The target was a type II toxin-antitoxin system RelE/ParE family toxin from Nisaea.

Target sequence: MKWRLEIDARAAKELRTFPADIKARILRIGELLTEFGPENVGQPHVRHLKDKLWEIRASGRDGIGRALYFITEGRRIVILSVFIKKTRKAPDRETAKAIKRMLDHG

Starting nanobody, numbered sequentially along the chain: QVQLAESGGGLVQPGGSLRLSCSASGGTSRIMVMGWYRQAPGKQRELVASILNTRRGPTNYADSVKGRFTISRDNVEKRVYLEMNNLKPEDTAVYYCNAFTDVDDYWGQGTQVTVSS

Predicted complex (target, then binder):
């Protein structure tokens, strides 16, 4: 069975406000995850944060786009939240938001 | 920054074989994925095959070409190949080489493959 990329509706809304270059790169890296499976896609594009939570990192002209996702049953990759931040660490607020949304999908 | 050139297209009879080649130049060290897409008249461009630029070189194929097409690469010459066997009329399309970097996607100009009696 093939991997599928899903985007939480609230994350999709957030993503619509992103600069076009950052948005396109997040989605392109999501495609890599489905094409090759998450085990074959690593740094610098994705990294593990904690527990089930992972991060896509996409550089653009005016910052670094971040998309938090998890891998769940049925070979599904679900993008839970997106944000733009210049810092290396995901803010605790964005991580908490992603975890709350993840529970909605479980 | 990355320039891609395809070759190897042409006219072939059903059941025949072709080998497409794509050479990359420019900022090739940043290429992370290379692949082949195709577009038939009136249809959307679709992925045919892709290969990661890692030591193991994992591959991915469209279901319609599995078992008939093989993607491979030559790290020394920075080339990607598509071996197409048992060609069918529905494989007729313009085939495009693609490279994805940490900056953007890059595309070749395309090479025509026509499978016809």
């Amino acid at each position: 069975m093939k991997w599928r990329l899903e985007i939480d509706a609230r994350a999709a809304k957030e993503l619509r406000t992103f600069p076009a270059d950052i948005k396109a790169r997040i989605l392109r890296i999501g495609e890599l995850l489905t094409e090759f499976g998450p085990e074959n896609v690593g740094q610098p594009h994705v990294r593990h944060l904690k527990d089930k939570l992972w991060e896509i990192r996409a550089s653009g002209r005016d910052g670094i786009g971040r998309a938090l996702y998890f891998i769940t049953e049925g070979r599904r990759i679900v993008i839970l939240s997106v944000f733009i931040k210049k810092t290396r660490k995901a803010p605790d607020r964005e991580t908490a938001k992603a975890i709350k949304r993840m529970l909605d999908h479980g | 920054q990355v320039q891609l050139a395809e070759s190897g297209g042409g006219l072939v009879q059903p059941g025949g074989s072709l080998r497409l080649s794509c050479s990359a130049s420019g900022g090739t060290s940043r290429i992370m994925v290379m692949g082949w897409y195709r577009q038939a008249p009136g249809k959307q461009r679709e992925l045919v095959a892709s290969i990661l630029n890692t030591r193991r070189g994992p591959t991915n194929y469209a279901d319609s070409v599995k078992g008939r097409f093989t993607i491979s690469r030559d790290n020394v010459e920075k080339r990607v190949y598509l071996e197409m066997n048992n060609l069918k009329p529905e494989d007729t399309a313009v085939y495009y080489c693609n490279a994805f970097t940490d900056v953007d996607d890059y595309w070749g100009q395309g090479t025509q493959v026509t499978v016809s009696s």

Nothing was measured experimentally; all structures and binding effects are computed predictions.

The first candidate combined M32F in CDR1 with T101G in CDR3 and gave a predicted gain. The starting nanobody had no reliably modelled binding position, whereas here F32 lay against the target's P44 and H45 loop, and the G101 backbone hydrogen-bonded to target R25. An aromatic ring suits proline and histidine neighbors, and glycine frees the backbone, so either substitution could have helped. This design became the incumbent.

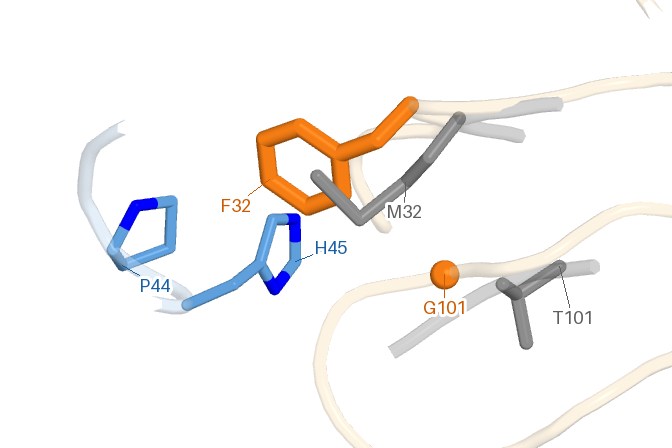
M32F and T101G near target P44 and H45, with old side chains gray, new ones orange and target residues blue. Throughout, dashed lines are the polar contacts of just the one model drawn; the text goes by what most predictions agree on, which may be fewer bonds.

S50R in CDR2 and F100L in CDR3 brought a large predicted loss. In the incumbent, S50 hydrogen-bonded to target E35, and F100 touched target R25, R28, I29, L32 and H45. The candidate had no dependable placement. Arginine may have been too long for the serine's space despite its complementary charge, or leucine too small to replace the ring. Neither was kept.

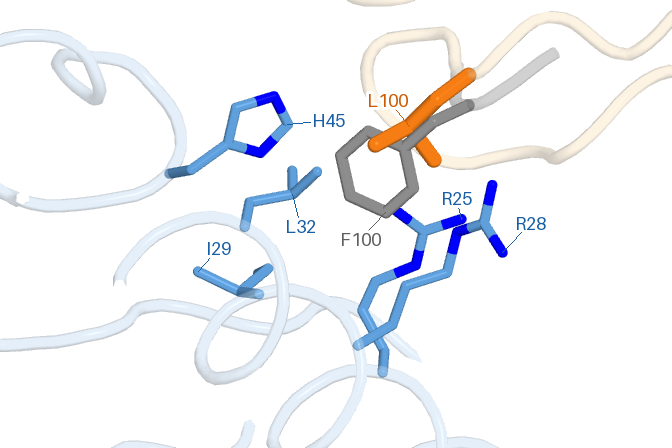
F100L with target R25, R28, I29, L32 and H45.

With V33Y in CDR1 and L52F in CDR2, the result was a large predicted loss. V33 had rested on target L32 and F36, and L52 on target F36 and N40. No convincing complex formed with the two aromatic replacements, which may have crowded the space around target F36. The incumbent stayed.

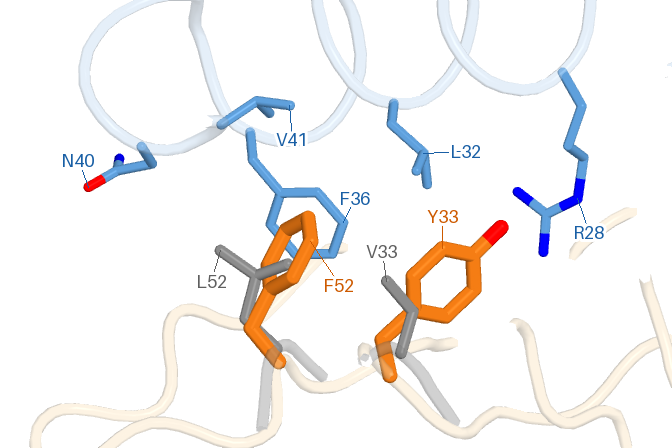
V33Y and L52F overlaid on the earlier pose, with target L32, F36 and N40.

F32D, paired with D105N in CDR3, left predicted binding essentially unchanged. D32 traded the ring's packing for a hydrogen bond to target H45, while binder R30 came to lie against target P44. N105 only grazed target R28, with which D105 had formed a salt bridge. The new contacts may have offset the missing ones, and the pair was not adopted.

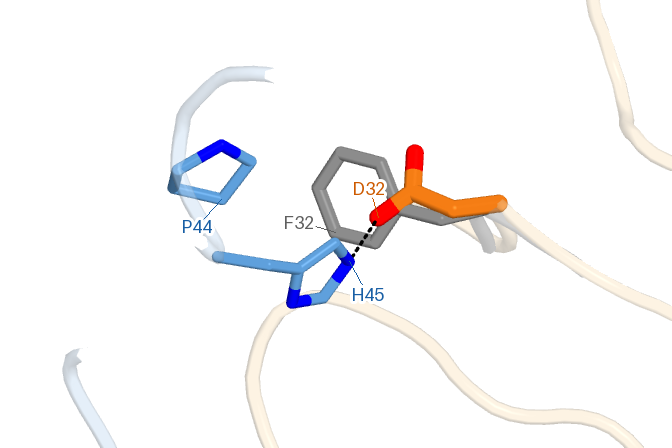
F32D with target P44 and H45.

V33R and the CDR2 substitution R56K produced a predicted gain. R33 kept the valine's contacts with target L32 and F36 and added a salt bridge to target E35, although it also came near the positive charge of target R28. K56 made no lasting contact, whereas R56 had hydrogen-bonded to target N40. The likelier contributor was therefore R33, whose long side chain can pack against nonpolar residues while its tip reaches an acid. Both substitutions were carried forward.

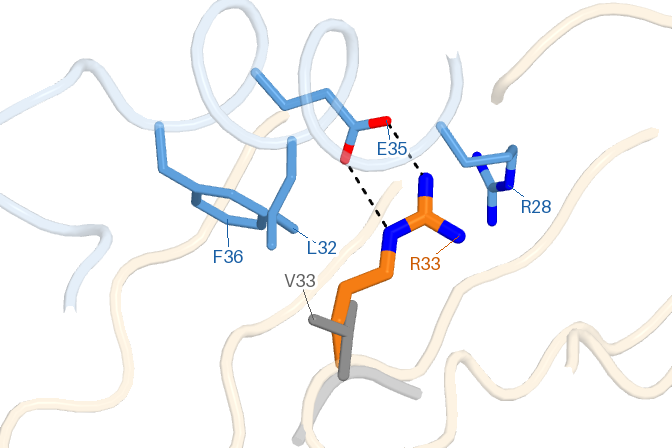
V33R with target R28, L32, E35 and F36.

A candidate carrying D102Y and V103H in CDR3 showed a predicted loss. Y102 kept the backbone hydrogen bond to target R25 and added packing on target P44, while H103, like the valine, hardly engaged the target. Binder Y37 gained a hydrogen bond to target E31, but binder L52 and P58 both came away from target N40. That loosening of CDR2, or the removal of an acid near target R25, may have outweighed the additions. The incumbent was retained.

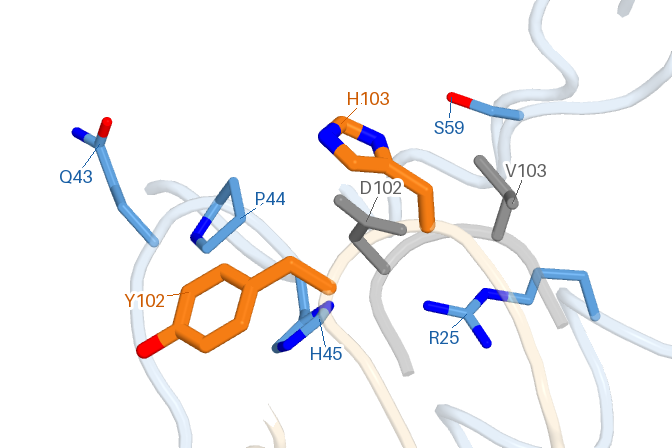
D102Y and V103H with target R25, P44 and H45.

Next came F32Y and G101T, the latter restoring the original threonine, for a predicted gain. The nanobody shifted: Y32 left target P44 and lay against target I29, L32 and H45, and the backbone hydrogen bond from position 101 moved from target R25 to R28. Binder L52 exchanged target N40 for L32 and V41, F100 picked up target E31, and R33 no longer sat close to target R28. Fuller coverage of the nonpolar patch and less charge repulsion plausibly explained the result, though the two substitutions could not be separated. This was the new incumbent.

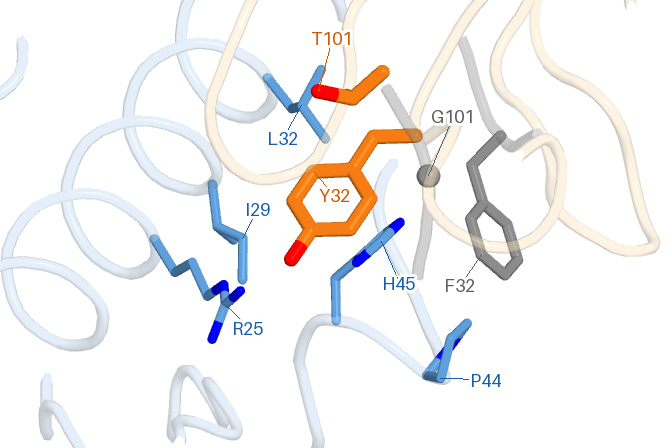
F32Y and G101T with target R25, I29, L32, P44 and H45.

R33Y together with T59L in CDR2 led to a large predicted loss, and the nanobody no longer settled in a credible position. R33 had supplied packing on target L32 and the salt bridge to target E35, which tyrosine cannot form. T59 had only brushed target F36, making position 33 the more likely cause. The pair was dropped.

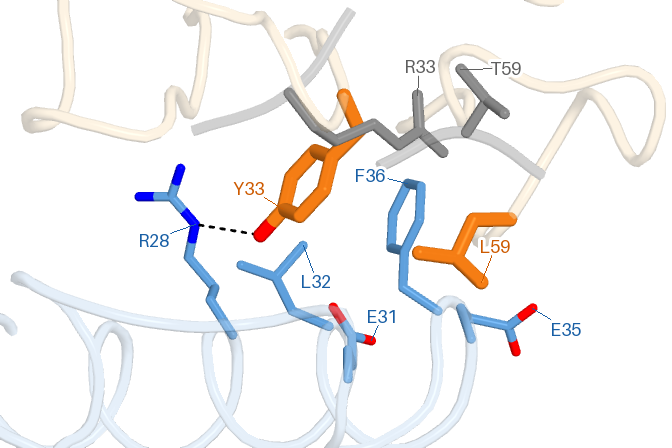
R33Y and T59L with target L32, E35 and F36.

A large predicted loss followed R33S and the CDR2 substitution T54V. Again the placement became uncertain. Serine has neither the charge to pair with target E35 nor much surface to offer target L32. T54 had been at the fringe of the target's Q43 to H45 loop, although an effect of valine on the shape of CDR2 could not be excluded. The incumbent stood.

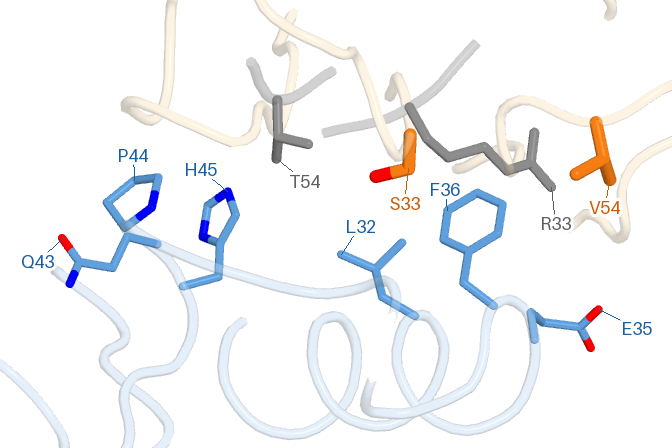
R33S and T54V with target L32, E35, F36 and the Q43 to H45 loop.

Combining R33L with D104N in CDR3 caused a large predicted loss. The nanobody moved, and L33 touched target F36 in place of L32 and E35. Binder S50 also lost its hydrogen bond to target E35, while Y32 and L52 slipped off target I29 and L32, respectively. Position 104 was marginal before and after. New hydrogen bonds from binder Y32 to the target G42 backbone and from binder N98 to target R28 apparently did not compensate, and the candidate was set aside.

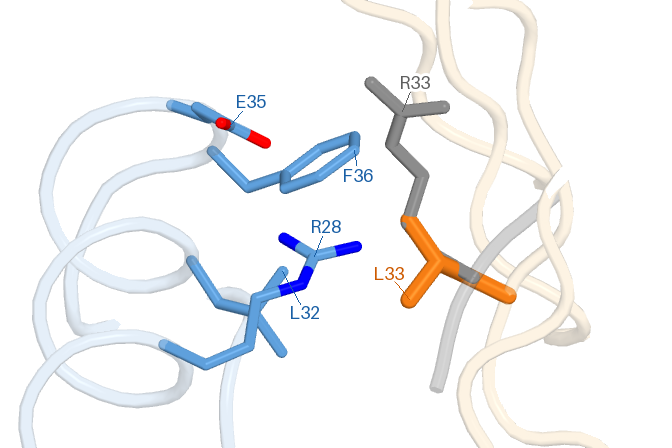
R33L with target R28, L32, E35 and F36.

For P58S in CDR2 with D105E, the outcome was a large predicted loss. The local contacts did little to explain it, since S58 still lay against target N40 and E105 still formed a salt bridge with target R28. Elsewhere, the binder gained hydrogen bonds to target N40 and R25, but lost the T101 backbone bond to target R28, F100's contact with target E31 and L52's with target V41. The longer acid may have displaced CDR3. The incumbent remained.

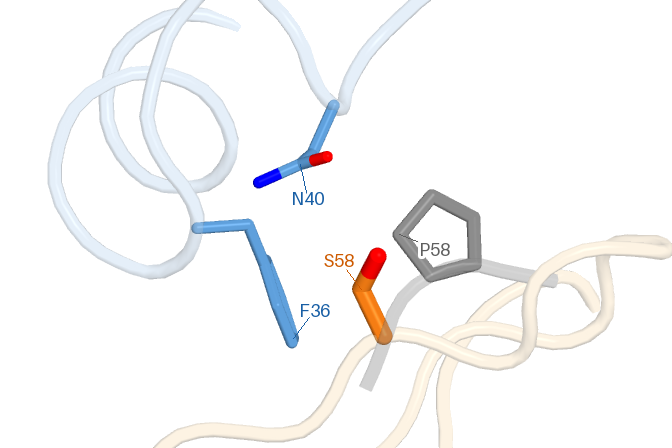
P58S with target F36 and N40.

R33A with D105N registered a predicted loss. A33 touched target F36 instead of L32 and E35, and N105 held target R28 through a hydrogen bond instead of a salt bridge. Binder L52 also left target L32, and D102 stopped packing on target R25. Because D105N had appeared in an earlier neutral candidate, the missing arginine was the stronger suspect, though the background had changed. Neither substitution was retained.

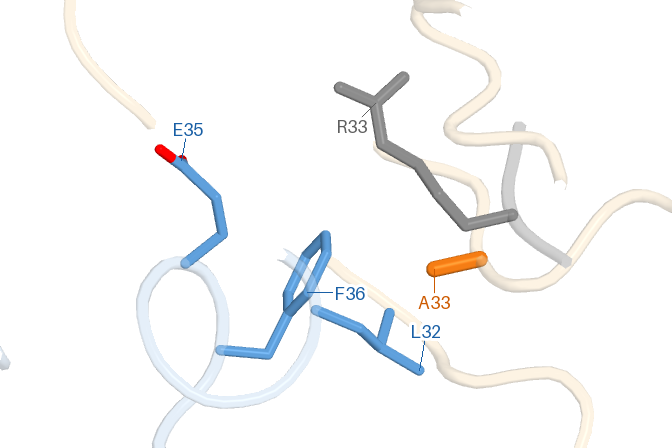
R33A with target L32, E35 and F36.

R33Y, this time with L52M, gave a large predicted loss and no well-defined complex. Besides removing the salt bridge to target E35, the pair put a more flexible side chain where leucine had fitted against target L32, F36 and V41. Every candidate with Y33 had lost its placement, whatever the accompanying substitution, suggesting that a bulky ring fitted poorly there. The incumbent was unchanged.

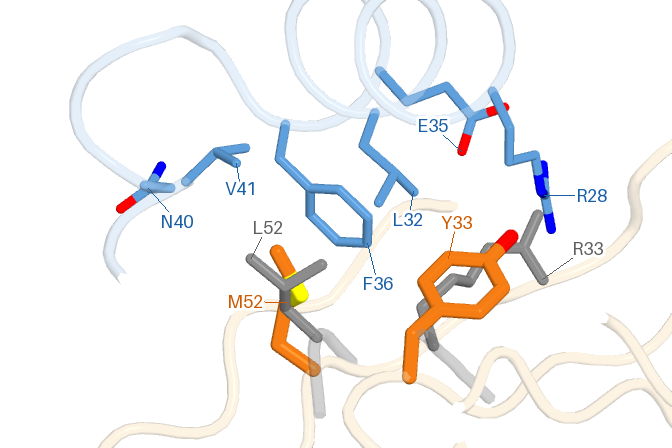
R33Y and L52M with target L32, E35, F36 and V41.

Two CDR2 substitutions, R55P and P58S, yielded a predicted gain. R55 had made no persistent contact, and P55 only skimmed target Q43. S58 kept the packing on target N40 and added a hydrogen bond to its backbone, which proline cannot donate. Binder K56 now also lay against target N40 and hydrogen-bonded to the target E39 backbone. Since P58S had also appeared in a large predicted loss, serine alone did not ensure a benefit; P55 may have shaped the loop to present these groups. Both entered the incumbent.

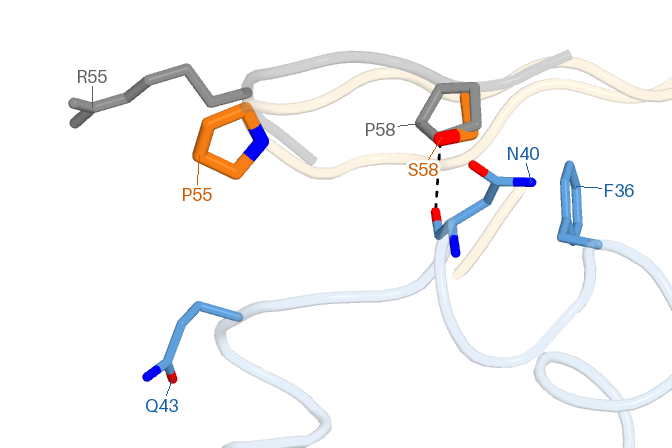
R55P and P58S with target F36, N40 and Q43.

V103S and D104G in CDR3 made no appreciable predicted difference. Position 103 remained at the edge of the interface, and G104 preserved the hydrogen bond that D104 had made to target R28. That bond came from the binder's backbone, which probably explained why the side chain was dispensable. The incumbent was kept.

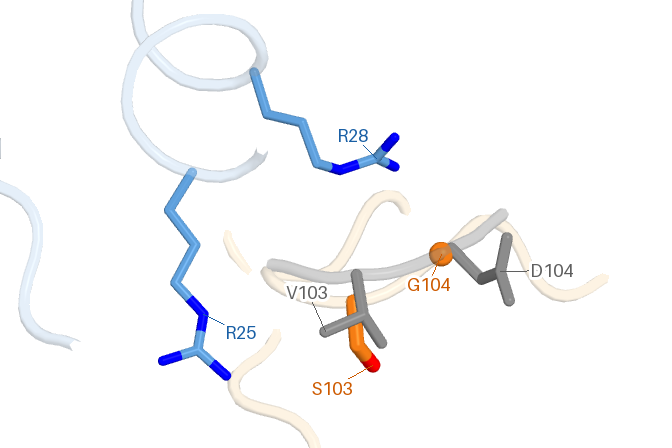
V103S and D104G with target R25 and R28.

The reversions R33V and S58P resulted in a predicted loss. V33 packed on target L32 and F36 but could not pair with target E35, and P58 touched target N40 without the hydrogen bond to its backbone. As the nanobody shifted, Y32 moved from target I29 and L32 back toward P44, and L52 left target L32. The two polar contacts may thus have helped hold the nonpolar ones in place. R33 and S58 stayed.

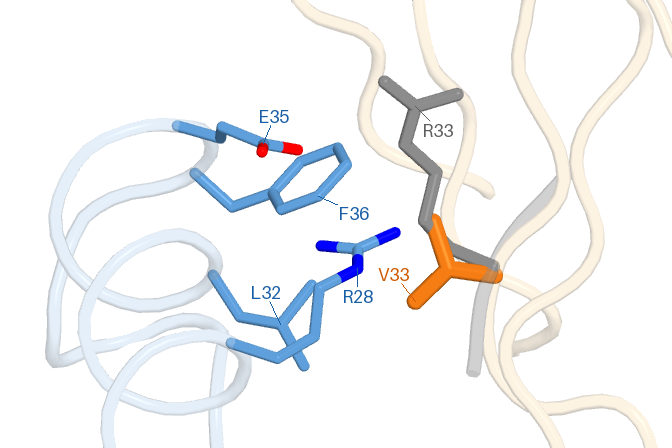
R33V with target R28, L32, E35 and F36.

Y32R and T101I came with a large predicted loss, leaving no trustworthy placement. Y32 had covered target I29, L32 and H45, and T101 had bonded through its backbone to target R28. Arginine would replace the ring with a positive charge near target R25 and R28, a plausible source of repulsion. Isoleucine could in principle keep the backbone bond but might have disturbed CDR3. Neither was carried forward.

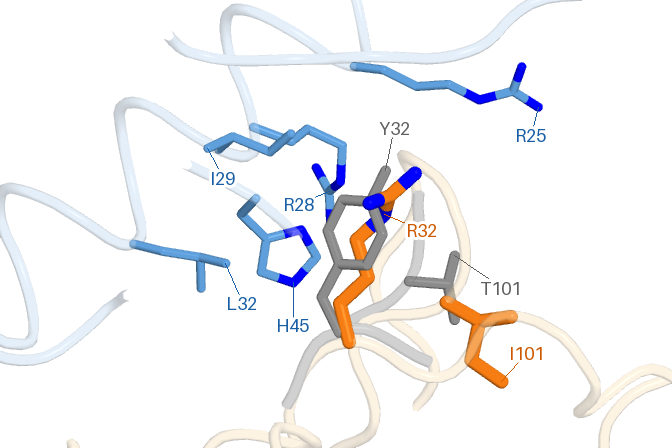
Y32R and T101I overlaid on the earlier pose, with target R25, R28, I29, L32 and H45.

I51L in CDR2 and D102W produced a large predicted loss. Position 51 made only glancing contact with target F36 in either form. W102 gave up the aspartate's salt bridge to target R25 and instead lay against target I29, L32, V41 and H45. The nanobody shifted, Y32 lost target I29 and H45, L52 lost target L32, and R33 again approached the like charge of target R28. Tryptophan seemingly competed for a patch that the binder already covered. The incumbent was retained.

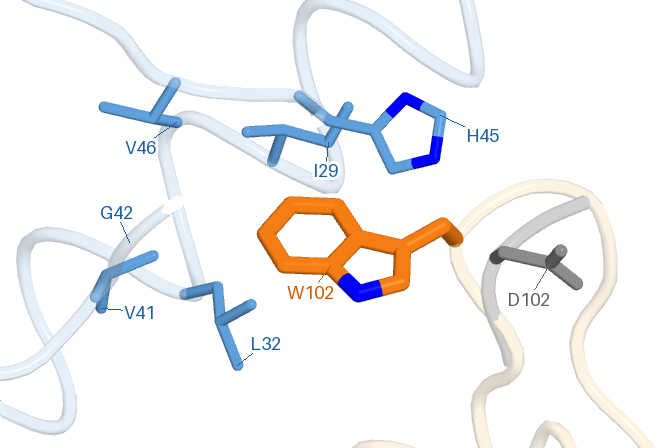
D102W with target I29, L32, V41 and H45, the old binder overlaid on the new pose.

The best design overall was the incumbent established by R55P and P58S. It differed from the start by M32Y, V33R, R55P, R56K and P58S, and showed a large predicted gain over it, with a confidently modelled interface.

Final sequence: QVQLAESGGGLVQPGGSLRLSCSASGGTSRIYRMGWYRQAPGKQRELVASILNTPKGSTNYADSVKGRFTISRDNVEKRVYLEMNNLKPEDTAVYYCNAFTDVDDYWGQGTQVTVSS

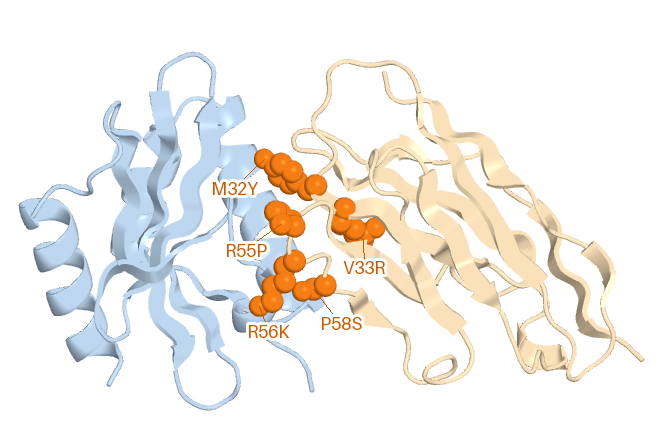
The final complex, with the target pale blue, the binder pale orange and side chains that differ from the start as orange spheres.

Overall, the predictions favored covering the target's nonpolar patch while pairing the charges around it. On the binder, this meant aromatic Y32 against target I29, L32 and H45, aromatic F100 against target R28, E31 and L32, and aliphatic L52 against target L32, F36 and V41, with framework N60 also touching target F36. Target E35 was best met by the long, positive R33 and the small hydroxyl of S50. Target R25 and R28 were matched by acidic D102 and D105 and by backbone bonds from positions 101 and 104. In CDR2, hydrogen-bond donors K56 and S58, alongside P55, engaged the backbone of target E39 and N40. Smaller side chains were tolerated at positions 103 and 104.

Although substitutions were only assessed in pairs, the predictions argued against replacing R33, especially with tyrosine, and against large aromatics at 102, arginine at 32 or 50, and a longer acid at 105. Added contacts brought no predicted gain when they came at the expense of the packing around target L32.